Client: The target is the RloB domain-containing protein from Candidatus Methanarcanum hacksteinii: MAIVADVDEHTADEVRETMRVCVKEHIEFYVSNIDFEVWLLMHFEDMTKWIERDDLIERLSNHLRRPYEKGASIVADDDMIDNAVRRGMKDIHVVENAVGRCLLGDRSRTTVHLLVNRLSDYA

The starting minibinder is: QKKILIFFAVENRAAQELVPGGEPIKEAPNSVKFRMKDGTEVQIYFVPDLKSALKKALKVKKEIKKELQ

Structure prediction before any mutation:
């Protein structure tokens, strides 16, 4: 069982409290800061700095060569997926303290690649 | 070995990118179910916020525990 969320609408204290309950209840918790589009953009490029929400959408649209629509699939192939996971693993390679690193806010970060990598065991 | 994975995704997401390689087998307004190659099913519920995600996750967890005795 897992919860997947964006940091954008929440305080750091709300996210930390959610993490505390998840640890206690044995629920996995994955976040993207600021939004899930960080995970999507990592299919195309490294995430090395903070990228504002509108810039995330603009970069995604440029890579896709069409307007990005929230909630739509980017139609990633196996190579894109492998690259996205690899890019994430360069930043965060273990679940321990992963949410805390996302909350630093020093750059756009996600922990979703840890979930996706874990799901590769089912493919 | 087959099992069911349950995710609670806050707001609408590109659900396919949470489960790469999964095939969508059931879609509803606020949920989607995928099947992985090994037969594992992934049920995703879309929820509006963290509080709703926690509340629903704990409710489902309690319901599963009751079914197992």
């Amino acid at each position: 069982m897992a919860i997947v969320a964006d940091v954008d609408e929440h305080t750091a204290d709300e996210v930390r409290e959610t993490m505390r309950v998840c640890v206690k209840e044995h629920i996995e918790f994955y976040v993207s800061n600021i939004d899930f589009e960080v995970w999507l953009l990592m299919h195309f490029e490294d995430m090395t700095k903070w990228i504002e929400r509108d810039d995330l959408i603009e970069r995604l649209s440029n890579h896709l060569r069409r307007p990005y629509e929230k909630g739509a699939s980017i139609v990633a192939d196996d190579d894109m997926i492998d690259n996205a996971v690899r890019r994430g693993m360069k930043d965060i390679h273990v679940v321990e303290n992963a949410v805390g690193r996302c909350l630093l806010g020093d750059r756009s970060r996600t922990t979703v690649h840890l979930l996706v990598n874990r799901l590769s065991d089912y493919a | 070995q087959k099992k069911i994975l349950i995710f609670f995704a806050v707001e609408n997401r590109a659900a396919q990118e949470l489960v790469p390689g999964g095939e969508p087998i059931k879609e509803a307004p606020n949920s989607v179910k995928f099947r992985m190659k090994d037969g594992t099913e992934v049920q995703i519920y879309f929820v509006p916020d963290l509080k709703s995600a926690l509340k629903k996750a704990l409710k489902v967890k309690k319901e599963i525990k009751k079914e197992l005795q």

Consultant: Every structure and binding outcome here is a prediction from a modeled interface, not a measurement.

Client: What does E17F do, in a binder loop?

Consultant: Predicted binding is reduced. Glu17 lies against target Phe36, Leu40, Ser73 and Ile74 and hydrogen-bonds to Trp39, Ser73 and Ile74. Phe17 keeps only a contact with Ser73, so the rigid ring probably fits poorly. The starting design remains the running best.

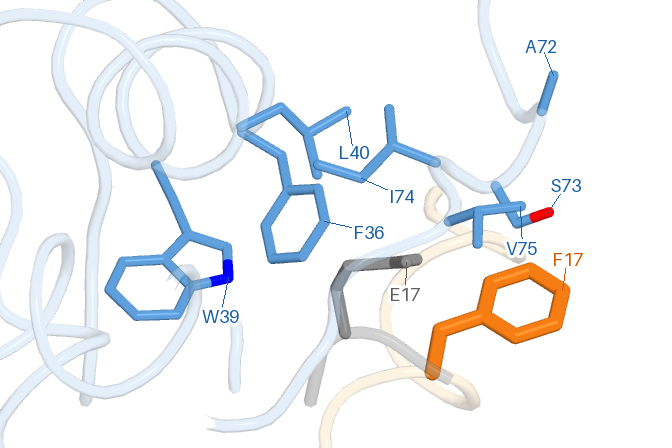
E17F near target Phe36, Trp39, Leu40, Ser73 and Ile74, with the old side chain gray, the new one orange and target residues blue. Dashes in these pictures mark polar contacts in a single prediction; the text counts only contacts that most of the models share.

Client: What about the loop mutations R13W and D49H together?

Consultant: Predicted binding is about unchanged. Trp13 trades arginine's salt bridge to target Asp6 for a hydrogen bond, keeps Val4 and Phe36, and adds Ala5. His49 only grazes target His10, where aspartate had no lasting contact. Neither mutation is kept.

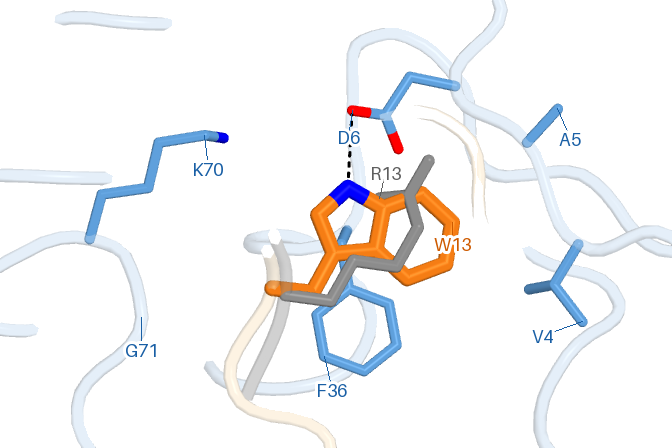
R13W beside target Val4, Ala5, Asp6 and Phe36.

Client: And E17N with V19A, in the same loop?

Consultant: The pair is predicted to be harmless, but brings no gain and is dropped. Asn17 retains much of glutamate's hold, including hydrogen bonds to target Trp39 and Ile74, which suggests the negative charge is dispensable. Position 19 merely brushes target Leu119 either way.

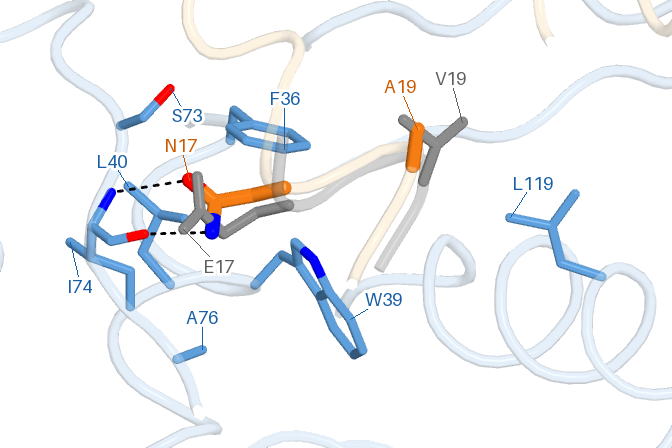
E17N and V19A with target Phe36, Trp39, Leu40, Ser73, Ile74 and Leu119.

Client: How do E11Y in the loop and L50Y in the helix fare?

Consultant: This candidate is predicted to bind more tightly and becomes the running best. Glu11 sits close to target Asp6 and Asp8, where like charges probably repel. Neutral Tyr11 rests against Asp6 and hydrogen-bonds to His10. Tyr50 keeps leucine's contacts with target His10, Val15 and Thr18, loses Phe29, and adds Ala5 and a hydrogen bond to the Asp6 backbone. Either mutation, or both, could account for the gain.

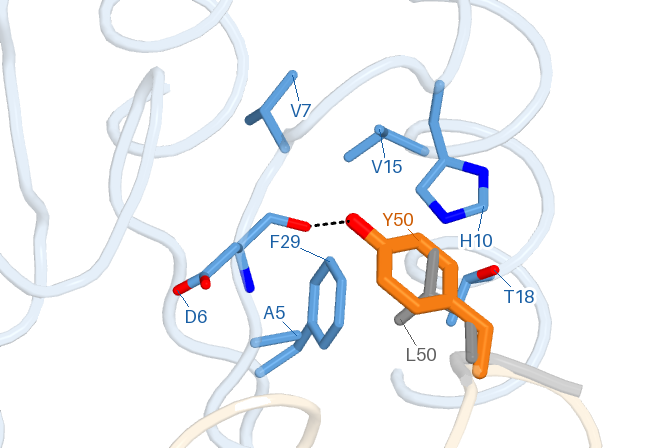
L50Y among target Ala5, Asp6, His10, Val15, Thr18 and Phe29.

Client: What happens with L18V in the loop?

Consultant: Predicted binding is weaker, so leucine stays. Leu18 touches target Val4 and Phe36, whereas Val18 keeps Phe36 but exchanges Val4 for Leu115. The shorter side chain may fill this hydrophobic patch less well.

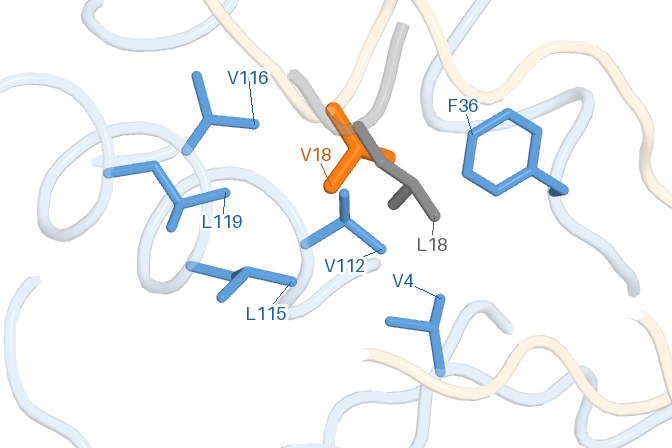
L18V near target Val4, Phe36 and Leu115.

Client: How does E17F behave with both tyrosines present?

Consultant: It is predicted to be harmful here too and is discarded. Phe17 now reaches target Leu40 and Ile74, but gives up Phe36, Ser73 and glutamate's hydrogen bonds. Hydrophobicity alone does not seem to satisfy this site.

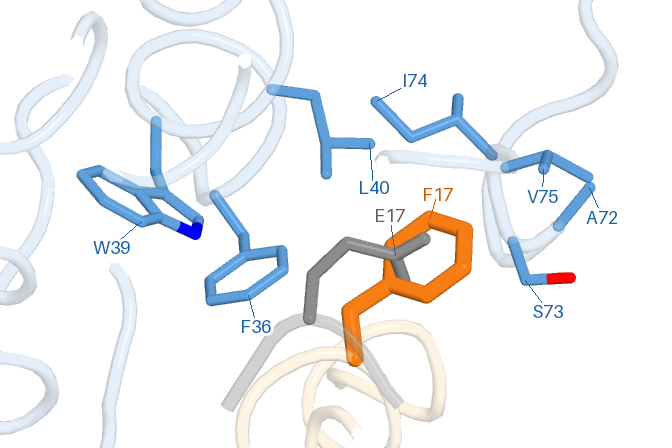
E17F with target Phe36, Trp39, Leu40, Ser73 and Ile74.

Client: What about L5Y, in the binder's first strand?

Consultant: Predicted binding is improved, making this the running best. Leu5 only skims target Leu119. Tyr5 lies against target Met1 and takes over the backbone hydrogen bond to Ala2 from binder Ile6. Binder Lys2 gains a hydrogen bond to target Tyr122, and binder Ile4 meets target Leu119. The strand appears to slide into a new register, meaning different residues pair across the interface, and that may matter more than the ring itself.

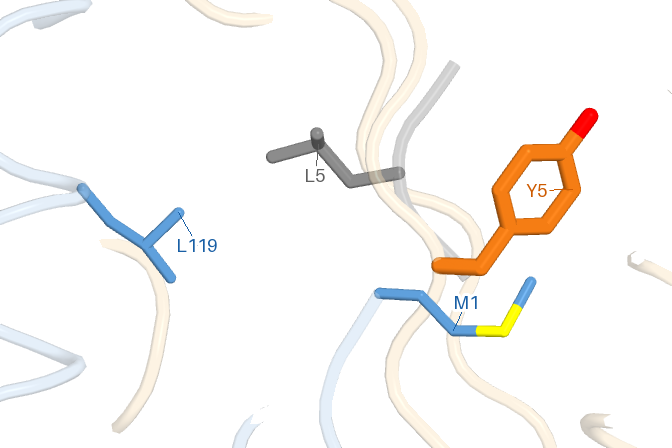
L5Y with target Met1 and Leu119.

Client: And R13G, back in the loop?

Consultant: Predicted binding is much weaker, and arginine stays. In the running best, Arg13 forms a backbone hydrogen bond with target Gly71, while Gly13 only brushes Gly71 and Phe36. The binder's strand also seems to slip back: Ile6 pairs with target Ala2 again, and Lys2 and Ile4 lose target Tyr122 and Leu119. Glycine's flexibility may loosen a loop that supports the new register.

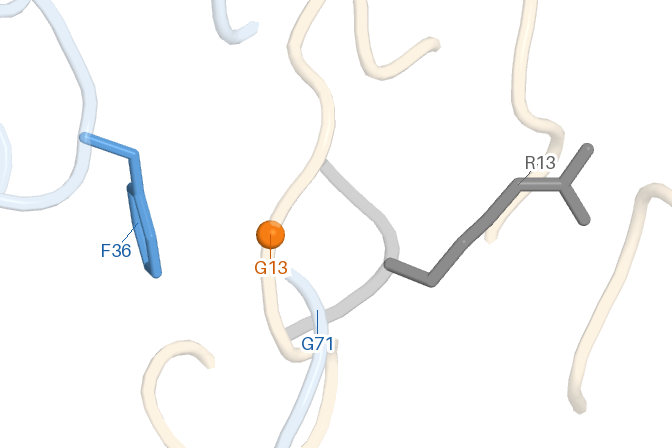
R13G near target Phe36 and Gly71, with the old binder laid onto the new pose.

Client: What does Y50I do in the helix?

Consultant: Predicted binding is essentially unchanged, and Tyr50 is retained. Isoleucine keeps target Ala5, His10 and Thr18 but loses Val15, Phe29 and Asp6, including the hydrogen bond. Binder Leu54 picks up target Thr18, perhaps compensating. Tyrosine's hydroxyl looks optional at this stage.

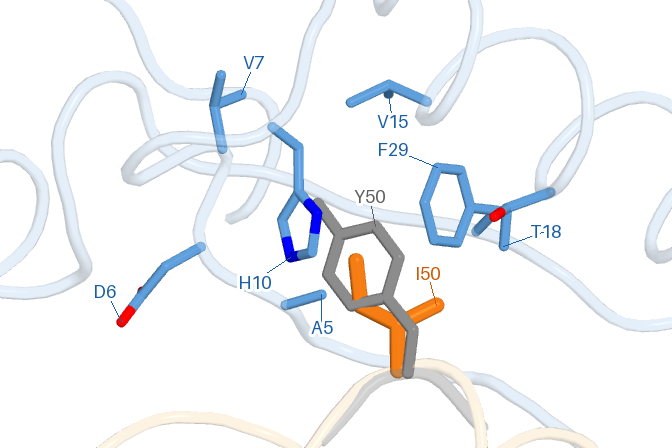
Y50I among target Ala5, Asp6, His10, Val15, Thr18 and Phe29.

Client: How about I6Y, in the first strand?

Consultant: This candidate is predicted to bind far more weakly and is set aside. Ile6 lies just within reach of target Ala2, Val4, Leu115 and Leu119. Tyr6 instead touches Met1 and pairs with the Ala2 backbone, and the whole binder shifts. Its Lys2 and Ile4 lose target Tyr122 and Leu119. The ring may be too large for isoleucine's place.

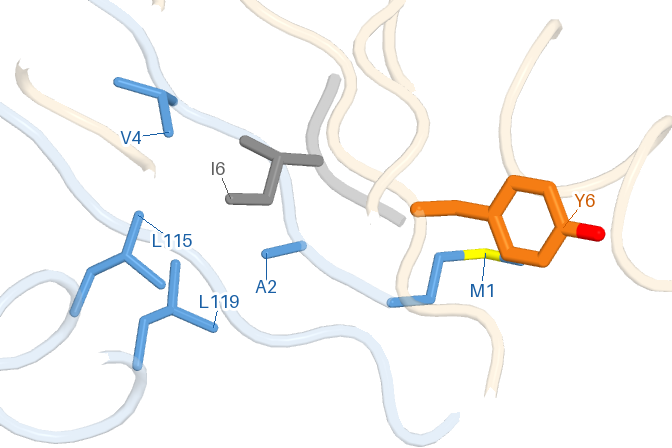
I6Y with target Met1, Ala2, Val4, Leu115 and Leu119.

Client: And V10L, just past that strand?

Consultant: The mutation is predicted to be harmless, with no advantage, so valine stays. Val10 touches target Val4, Ala5, Asp6 and Phe36. Leu10 keeps only Asp6 and Phe36, and binder Asn12 loses its hydrogen bond to target Tyr68. The contacts don't explain why these losses cost so little.

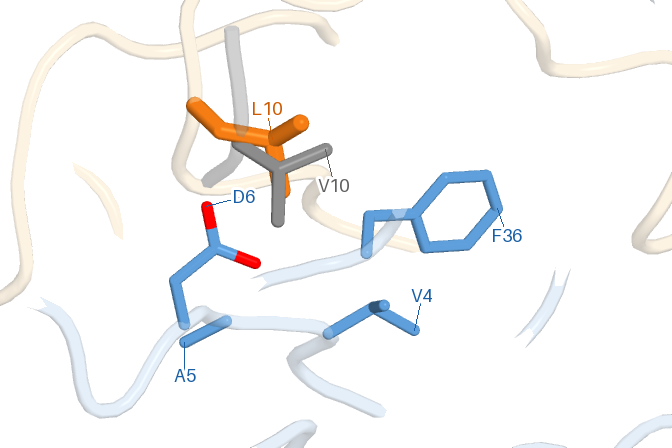
V10L beside target Val4, Ala5, Asp6 and Phe36.

Client: What comes of F7G, within the strand?

Consultant: Predicted binding is reduced, so Phe7 remains. It covers target Met1 and Ile3 while its backbone hydrogen-bonds to Ala2 and Val4. Gly7 keeps only a faint contact with Ala2. Glycine offers no side chain to bury and tends to destabilize strands, which could explain losing both kinds of contact.

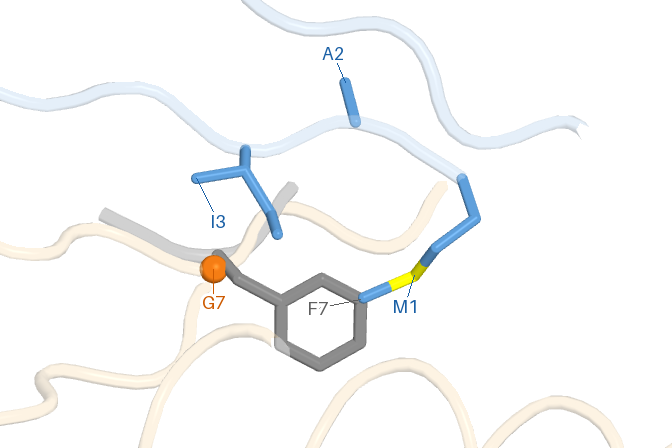
F7G with target Met1, Ala2 and Ile3.

Client: What about Y5I, in the same strand?

Consultant: Predicted binding is about unchanged, and tyrosine is kept. Ile5 loses the contact with target Met1 but preserves the backbone hydrogen bond to Ala2. This supports the idea that the register matters more than an aromatic ring, though the contacts don't show why isoleucine holds it when leucine does not.

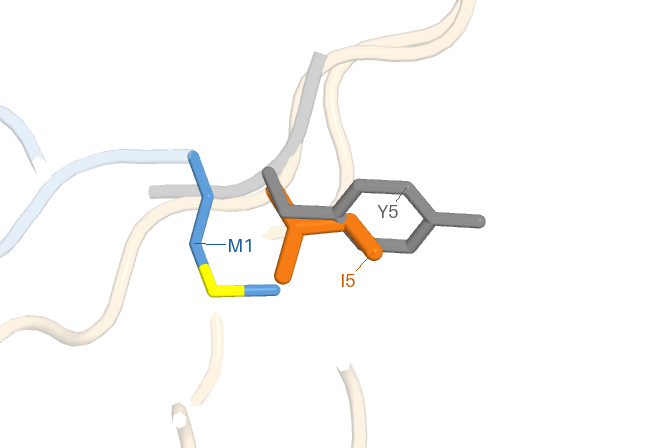
Y5I beside target Met1.

Client: And A9V, at the end of the strand?

Consultant: It is predicted to be very harmful and is not adopted. Ala9 forms a backbone hydrogen bond with target Val4, which Val9 hardly reaches. Binder Ile6 returns to target Ala2, while binder Lys2 and Ile4 lose target Tyr122 and Leu119. A branched side chain may crowd this spot and push the strand out of register.

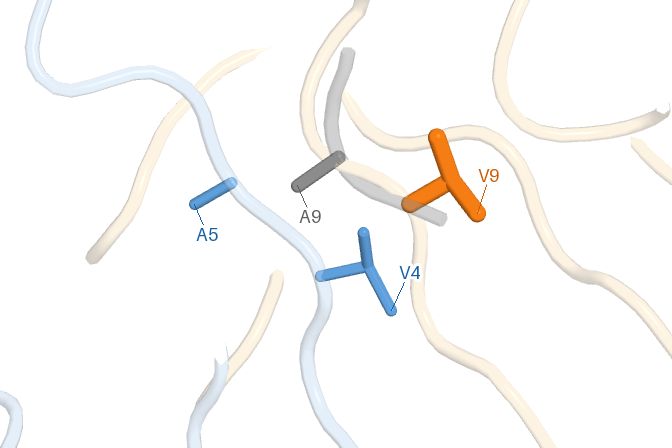
A9V near target Val4 and Ala5.

Client: How do the strand mutations I4R and I6V fare together?

Consultant: Predicted binding is greatly reduced, and both are dropped. Ile4 nestles against target Leu119 and Tyr122, whereas Arg4 finds no stable partner. Val6 goes from isoleucine's light contacts to backbone pairing with target Ala2, which binder Tyr5 loses, and binder Lys2 leaves target Tyr122. A charge probably suits that hydrophobic patch poorly, but the two effects can't be separated.

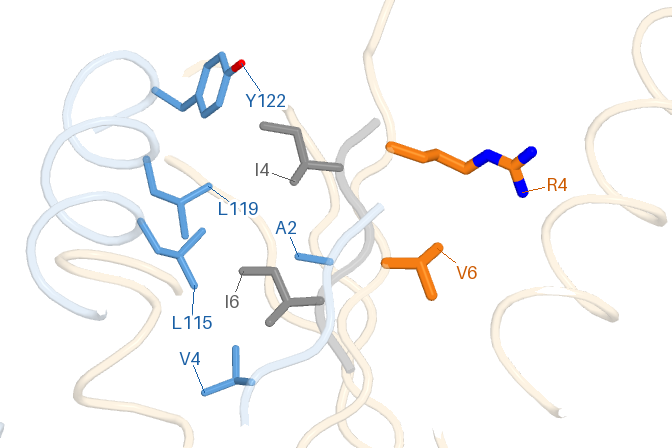
I4R and I6V with target Ala2, Val4, Leu115, Leu119 and Tyr122.

Client: What does E17M do in the loop?

Consultant: Predicted binding is stronger, and this becomes the running best. Met17 gives up glutamate's hydrogen bonds to target Ser73, Ile74 and Val75, but keeps its backbone bond to Trp39 and contacts with Leu40, His43 and Ile74, adding Phe36. Binder Asn12 also gains a hydrogen bond to the target's Ala72 backbone. Like glutamate and asparagine, methionine is slimmer than phenylalanine, and its flexible, nonpolar chain probably suits these largely hydrophobic neighbors.

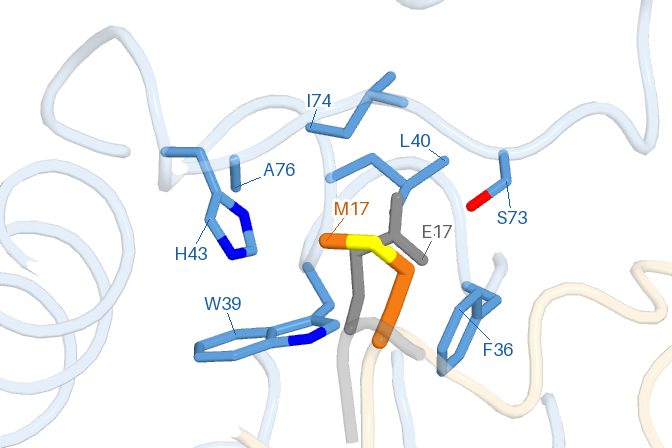
E17M among target Phe36, Trp39, Leu40, His43, Ser73 and Ile74.

Client: Which design is best overall?

Consultant: The one carrying L5Y, E11Y, E17M and L50Y, which is predicted to bind far more tightly than the start, with a confidently modeled interface.

Its sequence is: QKKIYIFFAVYNRAAQMLVPGGEPIKEAPNSVKFRMKDGTEVQIYFVPDYKSALKKALKVKKEIKKELQ

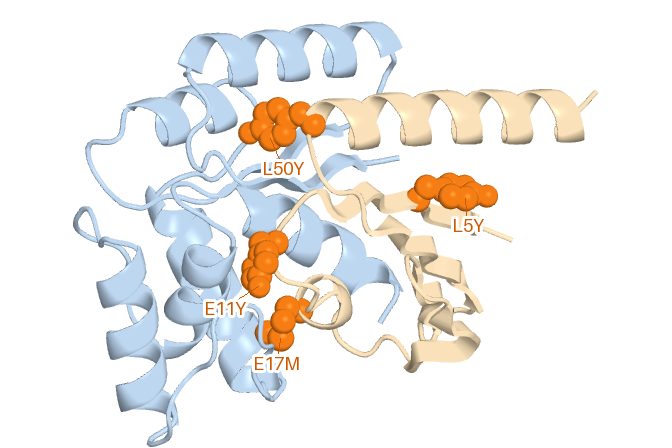
The final complex, with the target pale blue, the binder pale orange and side chains that differ from the start as orange spheres.

Client: So what does this target want from a binder?

Consultant: The predictions favor a strand paired with target Ala2 and Val4 through the backbones of binder residues 5, 7 and 9. That register places binder Lys2 and Ile4 at target Tyr122 and Leu119, contacts disrupted in all the largest predicted losses. It works with tyrosine or isoleucine at 5, isoleucine at 6, phenylalanine at 7 and a small alanine at 9.

In the binder's loop, they favor flexible, hydrophobic methionine at 17 and leucine at 18, near target Phe36. Valine or leucine serves at 10, and a neutral residue at 11 may help near the target's aspartates. In the helix, tyrosine or isoleucine at 50 covers target Ala5, His10 and Thr18.

They argue against glycine at binder positions 7 or 13, tyrosine at 6, valine at 9 or 18, phenylalanine at 17, and arginine at 4 combined with valine at 6.